# Design review of a minibinder against tail completion protein gp17

The starting design was a 74-residue minibinder, a short strand followed by two helices, modelled against the bacterial tail completion protein gp17.

Target: MIKKINLIDLHEAIKNKLEEKTDLRAYDVVPEDVKAPFLSLQCVGKEDSSTKTMFIEKFMFYIHCFAEGDSSTKIYDVINKVEEALTEDIELPSEYNLVNQVEEGIVQIITETETFEKRAILEYSFNICYGFKCKI

Starting binder: VIEYYYYDEEEDEIDFLMFMAEMFQNMINKFRKLMKKADKKGDKKKKKKIKKRFKKKFKKKKKMFEKFKKFFLP

A model of the two together, with the target as the first chain:
Amino acid sequence: MIKKINLIDLHEAIKNKLEEKTDLRAYDVVPEDVKAPFLSLQCVGKEDSSTKTMFIEKFMFYIHCFAEGDSSTKIYDVINKVEEALTEDIELPSEYNLVNQVEEGIVQIITETETFEKRAILEYSFNICYGFKCKI
Amino acid sequence: VIEYYYYDEEEDEIDFLMFMAEMFQNMINKFRKLMKKADKKGDKKKKKKIKKRFKKKFKKKKKMFEKFKKFFLP
């Protein structure tokens, strides 16, 4: 009875917000010839977050930030751009209610010694309410 | 066959109001944190941007509350 959000719509909403506000490309699958800086999105999972009266799902995403490794400043700049962009909520189709958007934190920052590229993994979660439980 | 559970209408209304209050409190806490950070740097432009974004987010959440309220409150 309750229509859940399409993962494609959620992914697109996150991608659009990031690309609009960071001016960086956000990929689903990163092409091999892409040059830093850029972003990549990964849906890590979802879980039930319902209350007594409300149907809510929590979606967890990793936002991968890529920068040239010749300076730590470059990866920090990309991280800052993503964090600033996501101080604004993503825009969902009107039938869905985003009740919370949470900056969970930096999962990891990785320095690739072979390529000198740097990568940061940021975790964000999105709580979407689909509707209300029936009462008797 | 009807499946039902024992419920208290007042309890359900309180549960909804507590959820909404927590949502607003989280938004306010994030706003305070961002403003404190901007104040520390003395960045007037960033403070103005944070205020604008907060007003926009607050308006959206208020609209969501009014929509949800119709289900639980007269």

The binder's strand lay by the target's C-terminal Ile136. Binder Phe19, Met64 and Phe68 covered a largely hydrophobic target surface around Met54 and Val99, while basic residues on the second helix paired with target Glu84, Glu88, Asp89 and Glu91. Nothing was measured in a laboratory: all structures and outcomes here were computed. Each round was compared with the template, the best design up to that point.

Round 1. E9Y, D15E and F72L were made together. Binder Glu9 had grazed target Lys135, Asp15 had grazed target Thr51, Lys52 and Thr53, and Phe72 had rested on target Thr53 and Phe132. With these substitutions, the binder was expected to bind less tightly, and the template was kept. The variant could not be placed reliably on the target. Losing the aromatic ring at 72 may have mattered, but it was not tested alone.

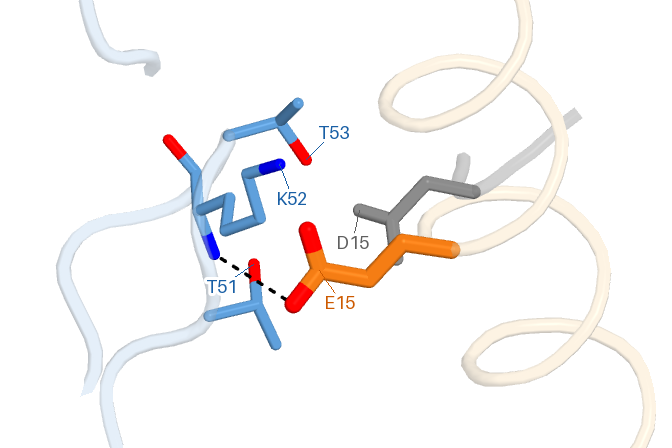
D15E beside target Thr51, Lys52 and Thr53, with the old side chain gray, the new one orange and target residues blue. Each close-up shows one of several predicted models, with close polar atoms joined by dashes; the text goes by what most predictions agree on, which may be fewer bonds.

Round 2. N26E replaced a first-helix asparagine that had only brushed target Asn100. The complex was predicted to be about as stable as before, so the substitution was not retained. Glu26 hydrogen-bonded to Asn100, but binder Lys61 and Met64 lost contacts with target Leu98 and Asn97, respectively, perhaps cancelling the benefit.

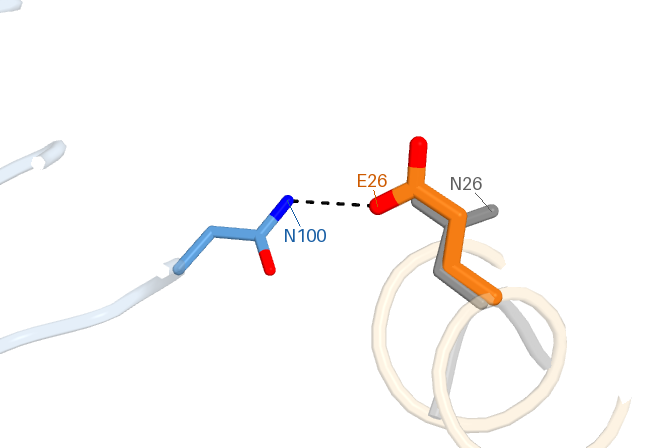
N26E with target Asn100.

Round 3. Y7E, D15H and K57L came next. Binder Tyr7 had lain against target Lys135 and Ile136, Asp15 had sat loosely by the target's Lys52 loop, and Lys57 had formed a salt bridge with target Asp89. The combination was predicted to hinder binding and was discarded. No dependable pose emerged. Leucine cannot pair with a carboxylate and glutamate replaces a ring with a charge, so either could have contributed.

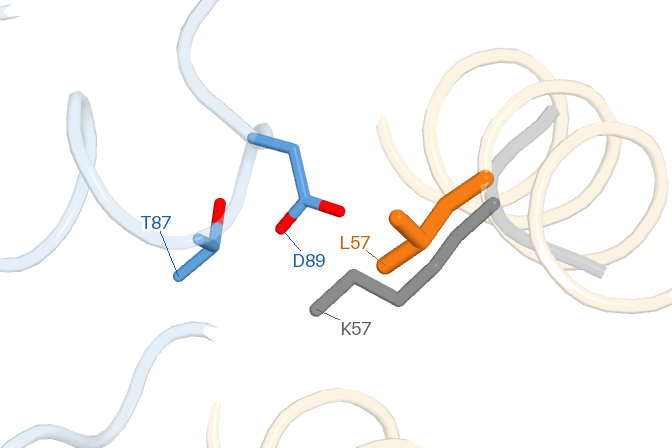
K57L with target Thr87 and Asp89.

Round 4. D15Y, R53N and F72T changed the lightly engaged Asp15, the ring on target Phe132, and a well-connected arginine. Binder Arg53 had formed salt bridges with target Glu84 and Glu88, and hydrogen bonds with Thr87 and the Glu84 backbone. Compared with the template, this variant showed a predicted loss of affinity and was dropped. Its placement was uncertain, but short, neutral asparagine probably could not replace the arginine, and threonine offered Phe132 little surface.

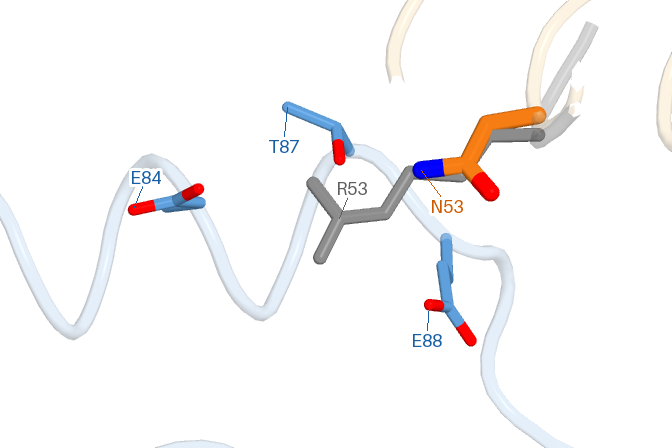
R53N with target Glu84, Thr87 and Glu88.

Round 5. F19W, K49H and M64I touched both helices. Binder Phe19 had nestled among target Thr51, Met54, Ile56 and Val99, Lys49 had paired with target Glu84, and Met64 had covered target Asn97, Leu98 and Val99. The binder was expected to bind less tightly, and the template stood. Without a credible pose, the cause remained open. One possibility was that branched isoleucine fitted the helix and the target surface less well than flexible methionine.

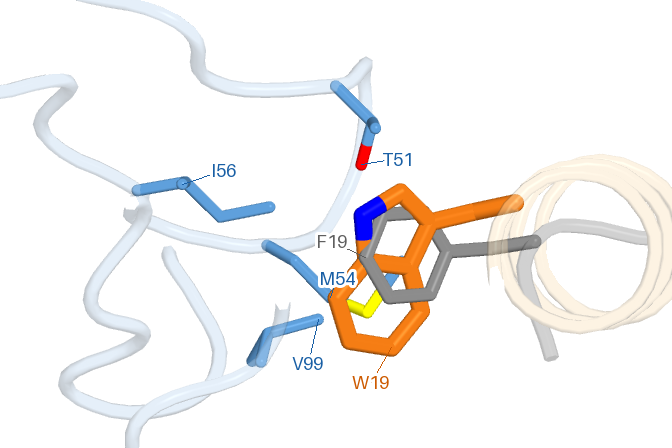
F19W with target Thr51, Met54, Ile56 and Val99.

Round 6. K67G, F68M and F72W altered the end of the second helix. Binder Lys67 had hydrogen-bonded to target Asn97, Phe68 had spanned target Met54, Asn97, Val99, Cys129 and Phe132, and Phe72 had met target Thr53 and Phe132. Predicted stability was essentially unchanged, and the set was left behind. Gly67 made no lasting contact, Met68 kept Met54 and Phe132, and Trp72 kept Phe132. New contacts at the binder's N-terminal end, including a backbone hydrogen bond from Tyr7 to target Ile136, may have compensated.

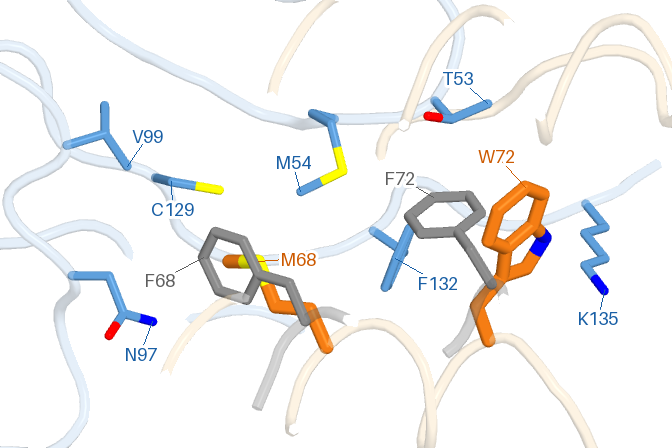
F68M and F72W with target residues including Met54, Val99 and Phe132.

Round 7. E9S, L34M and K56R changed binder residues that had merely skimmed the target: Glu9 at Lys135, Leu34 at Thr87, and Lys56 at Glu88 and Glu91. The set was modelled as binding-neutral and was not adopted. Ser9 and Met34 found no steady partner, and Arg56 only grazed Glu88, so there was apparently little to gain or lose.

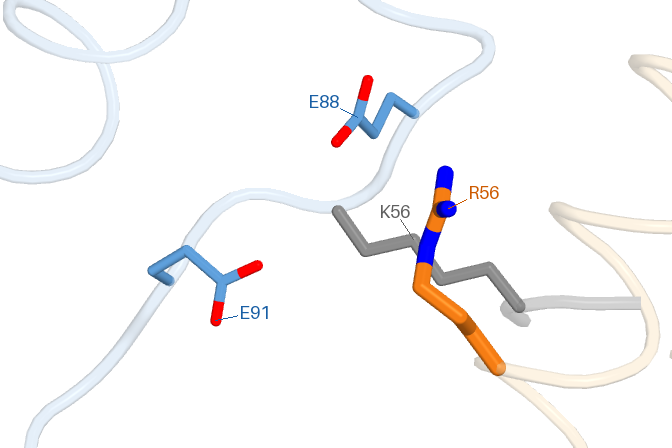
K56R with target Glu88 and Glu91.

Round 8. R53K alone replaced the arginine that had engaged target Glu84, Thr87 and Glu88. Predicted affinity matched the template's, and arginine stayed. Lysine lost both salt bridges but preserved the hydrogen bonds and the packing on Glu88. This suggested that a long hydrogen-bond donor was sufficient here.

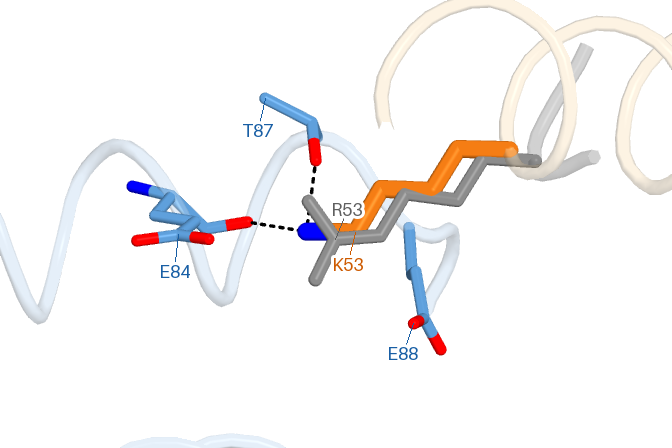
R53K with target Glu84, Thr87 and Glu88.

Round 9. Y4A, K49A and F71Y were combined. Binder Tyr4 had touched target Ile136, Lys49 had paired with target Glu84, and Phe71 had leaned on target Phe132. The binder was expected to bind just as tightly, and the template was unchanged. Ala4 and Tyr71 kept their partners, while Ala49 lost its salt bridge, which therefore looked dispensable.

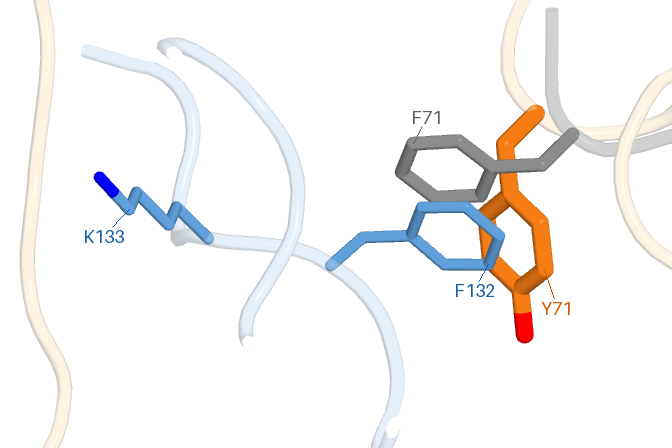
F71Y with target Phe132 and Lys133.

Round 10. K30Q, K57R and F68Y followed. Binder Lys30 had hydrogen-bonded to the backbone of target Gln101, Lys57 had paired with target Asp89, and Phe68 had covered the target patch between Met54 and Phe132. The complex was predicted to be more stable, and this design became the template. Gln30 hydrogen-bonded to target Glu103 and the Leu86 backbone. Arg57 kept the salt bridge and reached the backbones of target Thr87 and Gln101, while Tyr68 still covered Met54, Val99 and Phe132. The richer polar network was a plausible cause, though no substitution was isolated.

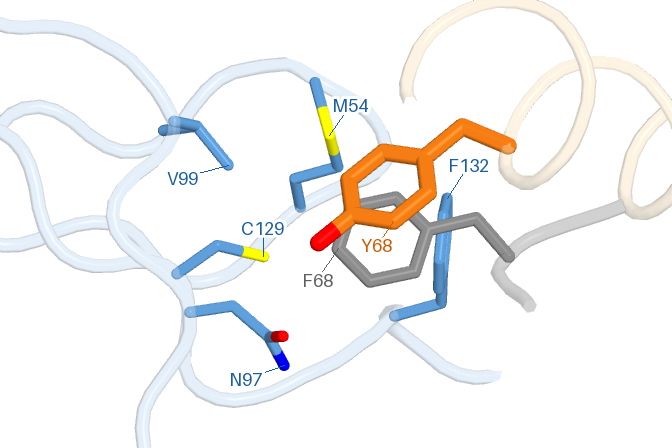
F68Y with target Met54, Asn97, Val99, Cys129 and Phe132.

Round 11. Y5S changed a strand residue that, in the new template, had packed against target Lys52, Thr53 and Lys133 through Lys135, and formed backbone hydrogen bonds with Cys134 and Ile136. It was predicted to be binding-neutral and was not kept. Ser5 held no steady contact, and binder Asp12 switched from target Lys52 to Lys135. The contacts did not explain why so large a loss was tolerated.

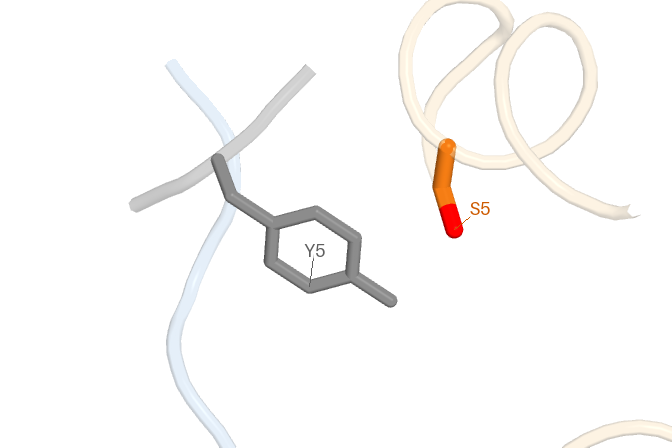
Y5S, with the old binder laid onto the new pose and no target residue near enough to draw.

Round 12. L34H replaced a first-helix leucine that by then rested on target Glu84 and Thr87. The variant showed a predicted gain in affinity and became the template. His34 packed against target Glu83 and Thr87 and hydrogen-bonded to Glu103. Elsewhere, binder Lys49 regained its salt bridge to Glu84. As a lone substitution, L34H could take the credit, probably because a polar ring suited this acidic surface better than a purely hydrophobic side chain.

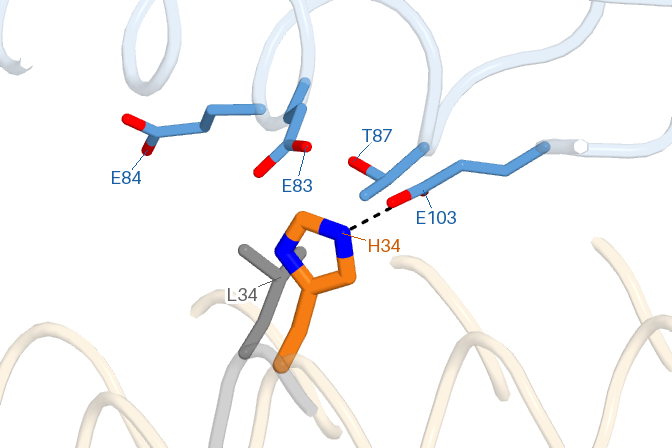
L34H with target Glu83, Glu84, Thr87 and Glu103.

Round 13. I2N, K37R and F71I were introduced. Binder Ile2 had touched target Cys134, Lys37 had bonded to target Asn80 and Glu83, and Phe71 had lain on target Phe132. The binder was expected to bind about as tightly as before, so none was carried forward. All three replacements kept the same partners, which likely explained the lack of change.

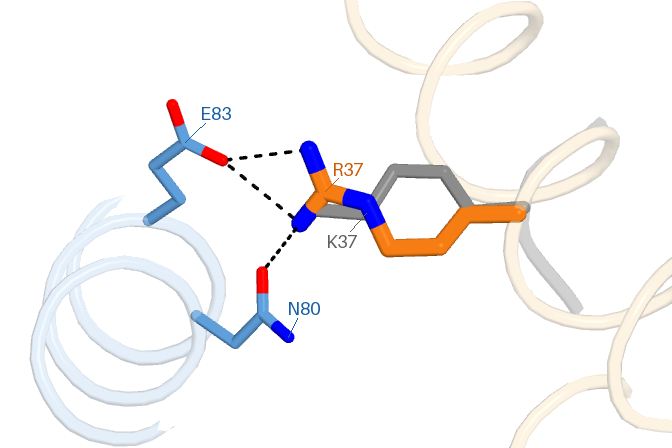
K37R with target Asn80 and Glu83.

Round 14. K60R changed a second-helix lysine that had no steady target contact in this template. The modelled complex was as stable as before, and the template stood. Arg60 formed salt bridges with target Asp89 and Glu91, but such pairs may add little when they must compete with water.

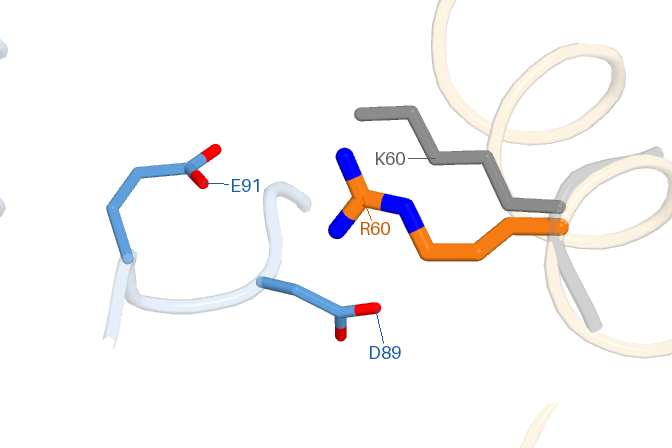
K60R with target Asp89 and Glu91.

Round 15. F19W, K60R and K67E were made together. Binder Phe19 had sat among target Thr51, Met54, Ile56 and Val99, while neither lysine had a steady partner. The set was predicted to help binding and became the template. Trp19 kept all of those neighbours, Arg60 paired with target Glu91, and Glu67 stayed free. Binder Phe16 and Tyr68 also picked up target Met54 and Val99, respectively. Since K60R alone had been neutral, fuller hydrophobic packing was a reasonable guess. F19W had also been in the weaker round 5 variant, however, so any benefit may have depended on context.

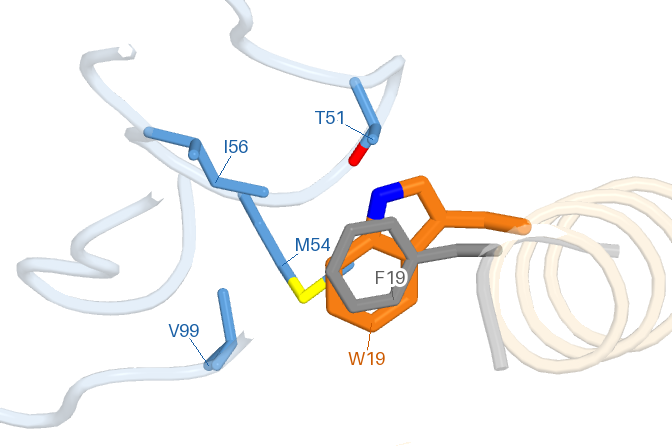
F19W with target Thr51, Met54, Ile56 and Val99.

Round 16. D15E, K46L and F71I were combined. Binder Asp15 had brushed target Thr51 and Lys52, Lys46 had formed a salt bridge with target Glu84, and Phe71 had rested on target Phe132. The variant showed a predicted gain in affinity and replaced the template. Glu15 only grazed Lys52, Leu46 packed against Glu84, and Ile71 stayed on Phe132, while binder Arg53 came near the like-charged target Lys21. These contacts did not account for the gain. D15E and F71I had appeared in weaker and neutral sets, respectively, and K46L was never tested alone.

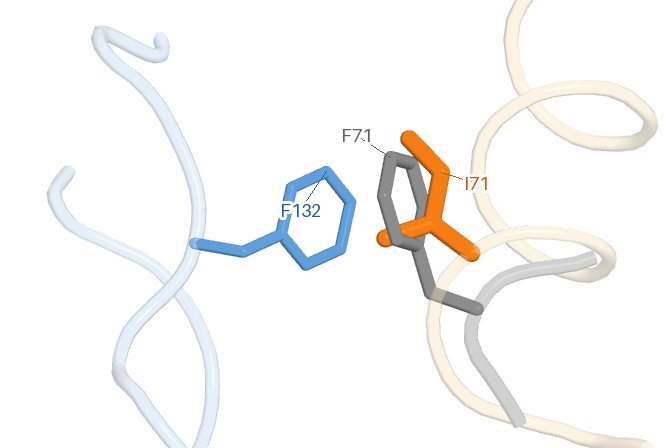
F71I with target Phe132.

The round 16 design was the best overall, with a confidently modelled interface and predicted binding far better than at the start. It carried D15E, F19W, K30Q, L34H, K46L, K57R, K60R, K67E, F68Y and F71I.

Final binder: VIEYYYYDEEEDEIEFLMWMAEMFQNMINQFRKHMKKADKKGDKKLKKKIKKRFKKRFKRKKKMFEEYKKIFLP

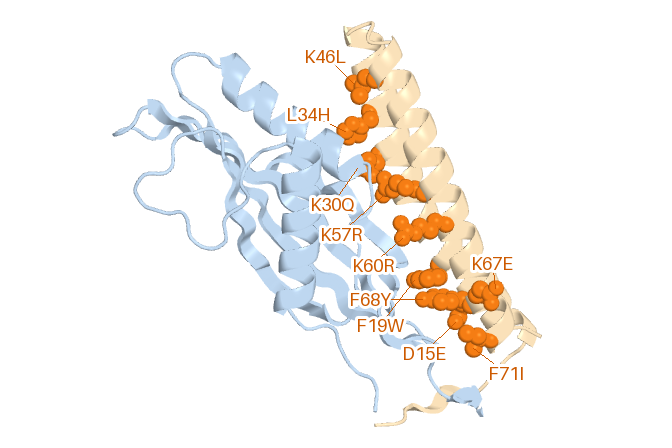
The final complex, with the target pale blue, the binder pale orange and side chains that differ from the start shown as orange spheres.

For this target, the predictions favored large hydrophobic side chains over Met54, Ile56, Val99 and Phe132, supplied by binder Trp19, Met64, Tyr68 and Phe72. Binder position 71 accepted either aromatic or aliphatic residues. Around target Glu83, Thr87, Asp89 and Glu103, the predictions favored side chains that both packed and hydrogen-bonded: binder Gln30, Arg57, arginine or lysine at 53, and His34, the only substitution to improve predicted binding by itself. The binder's strand paired with target Cys134 and Ile136, although it tolerated small residues at 4 or 5.

The predictions gave little reason to chase individual salt bridges, since adding them at binder position 60 or removing them at 49 or 53 changed little. They argued for caution with a short, neutral residue at 53, leucine at 57, glutamate at 7, isoleucine at 64 and a non-aromatic residue at 72. Each of these appeared only in combinations that lost a reliable pose, so none was shown to be harmful alone.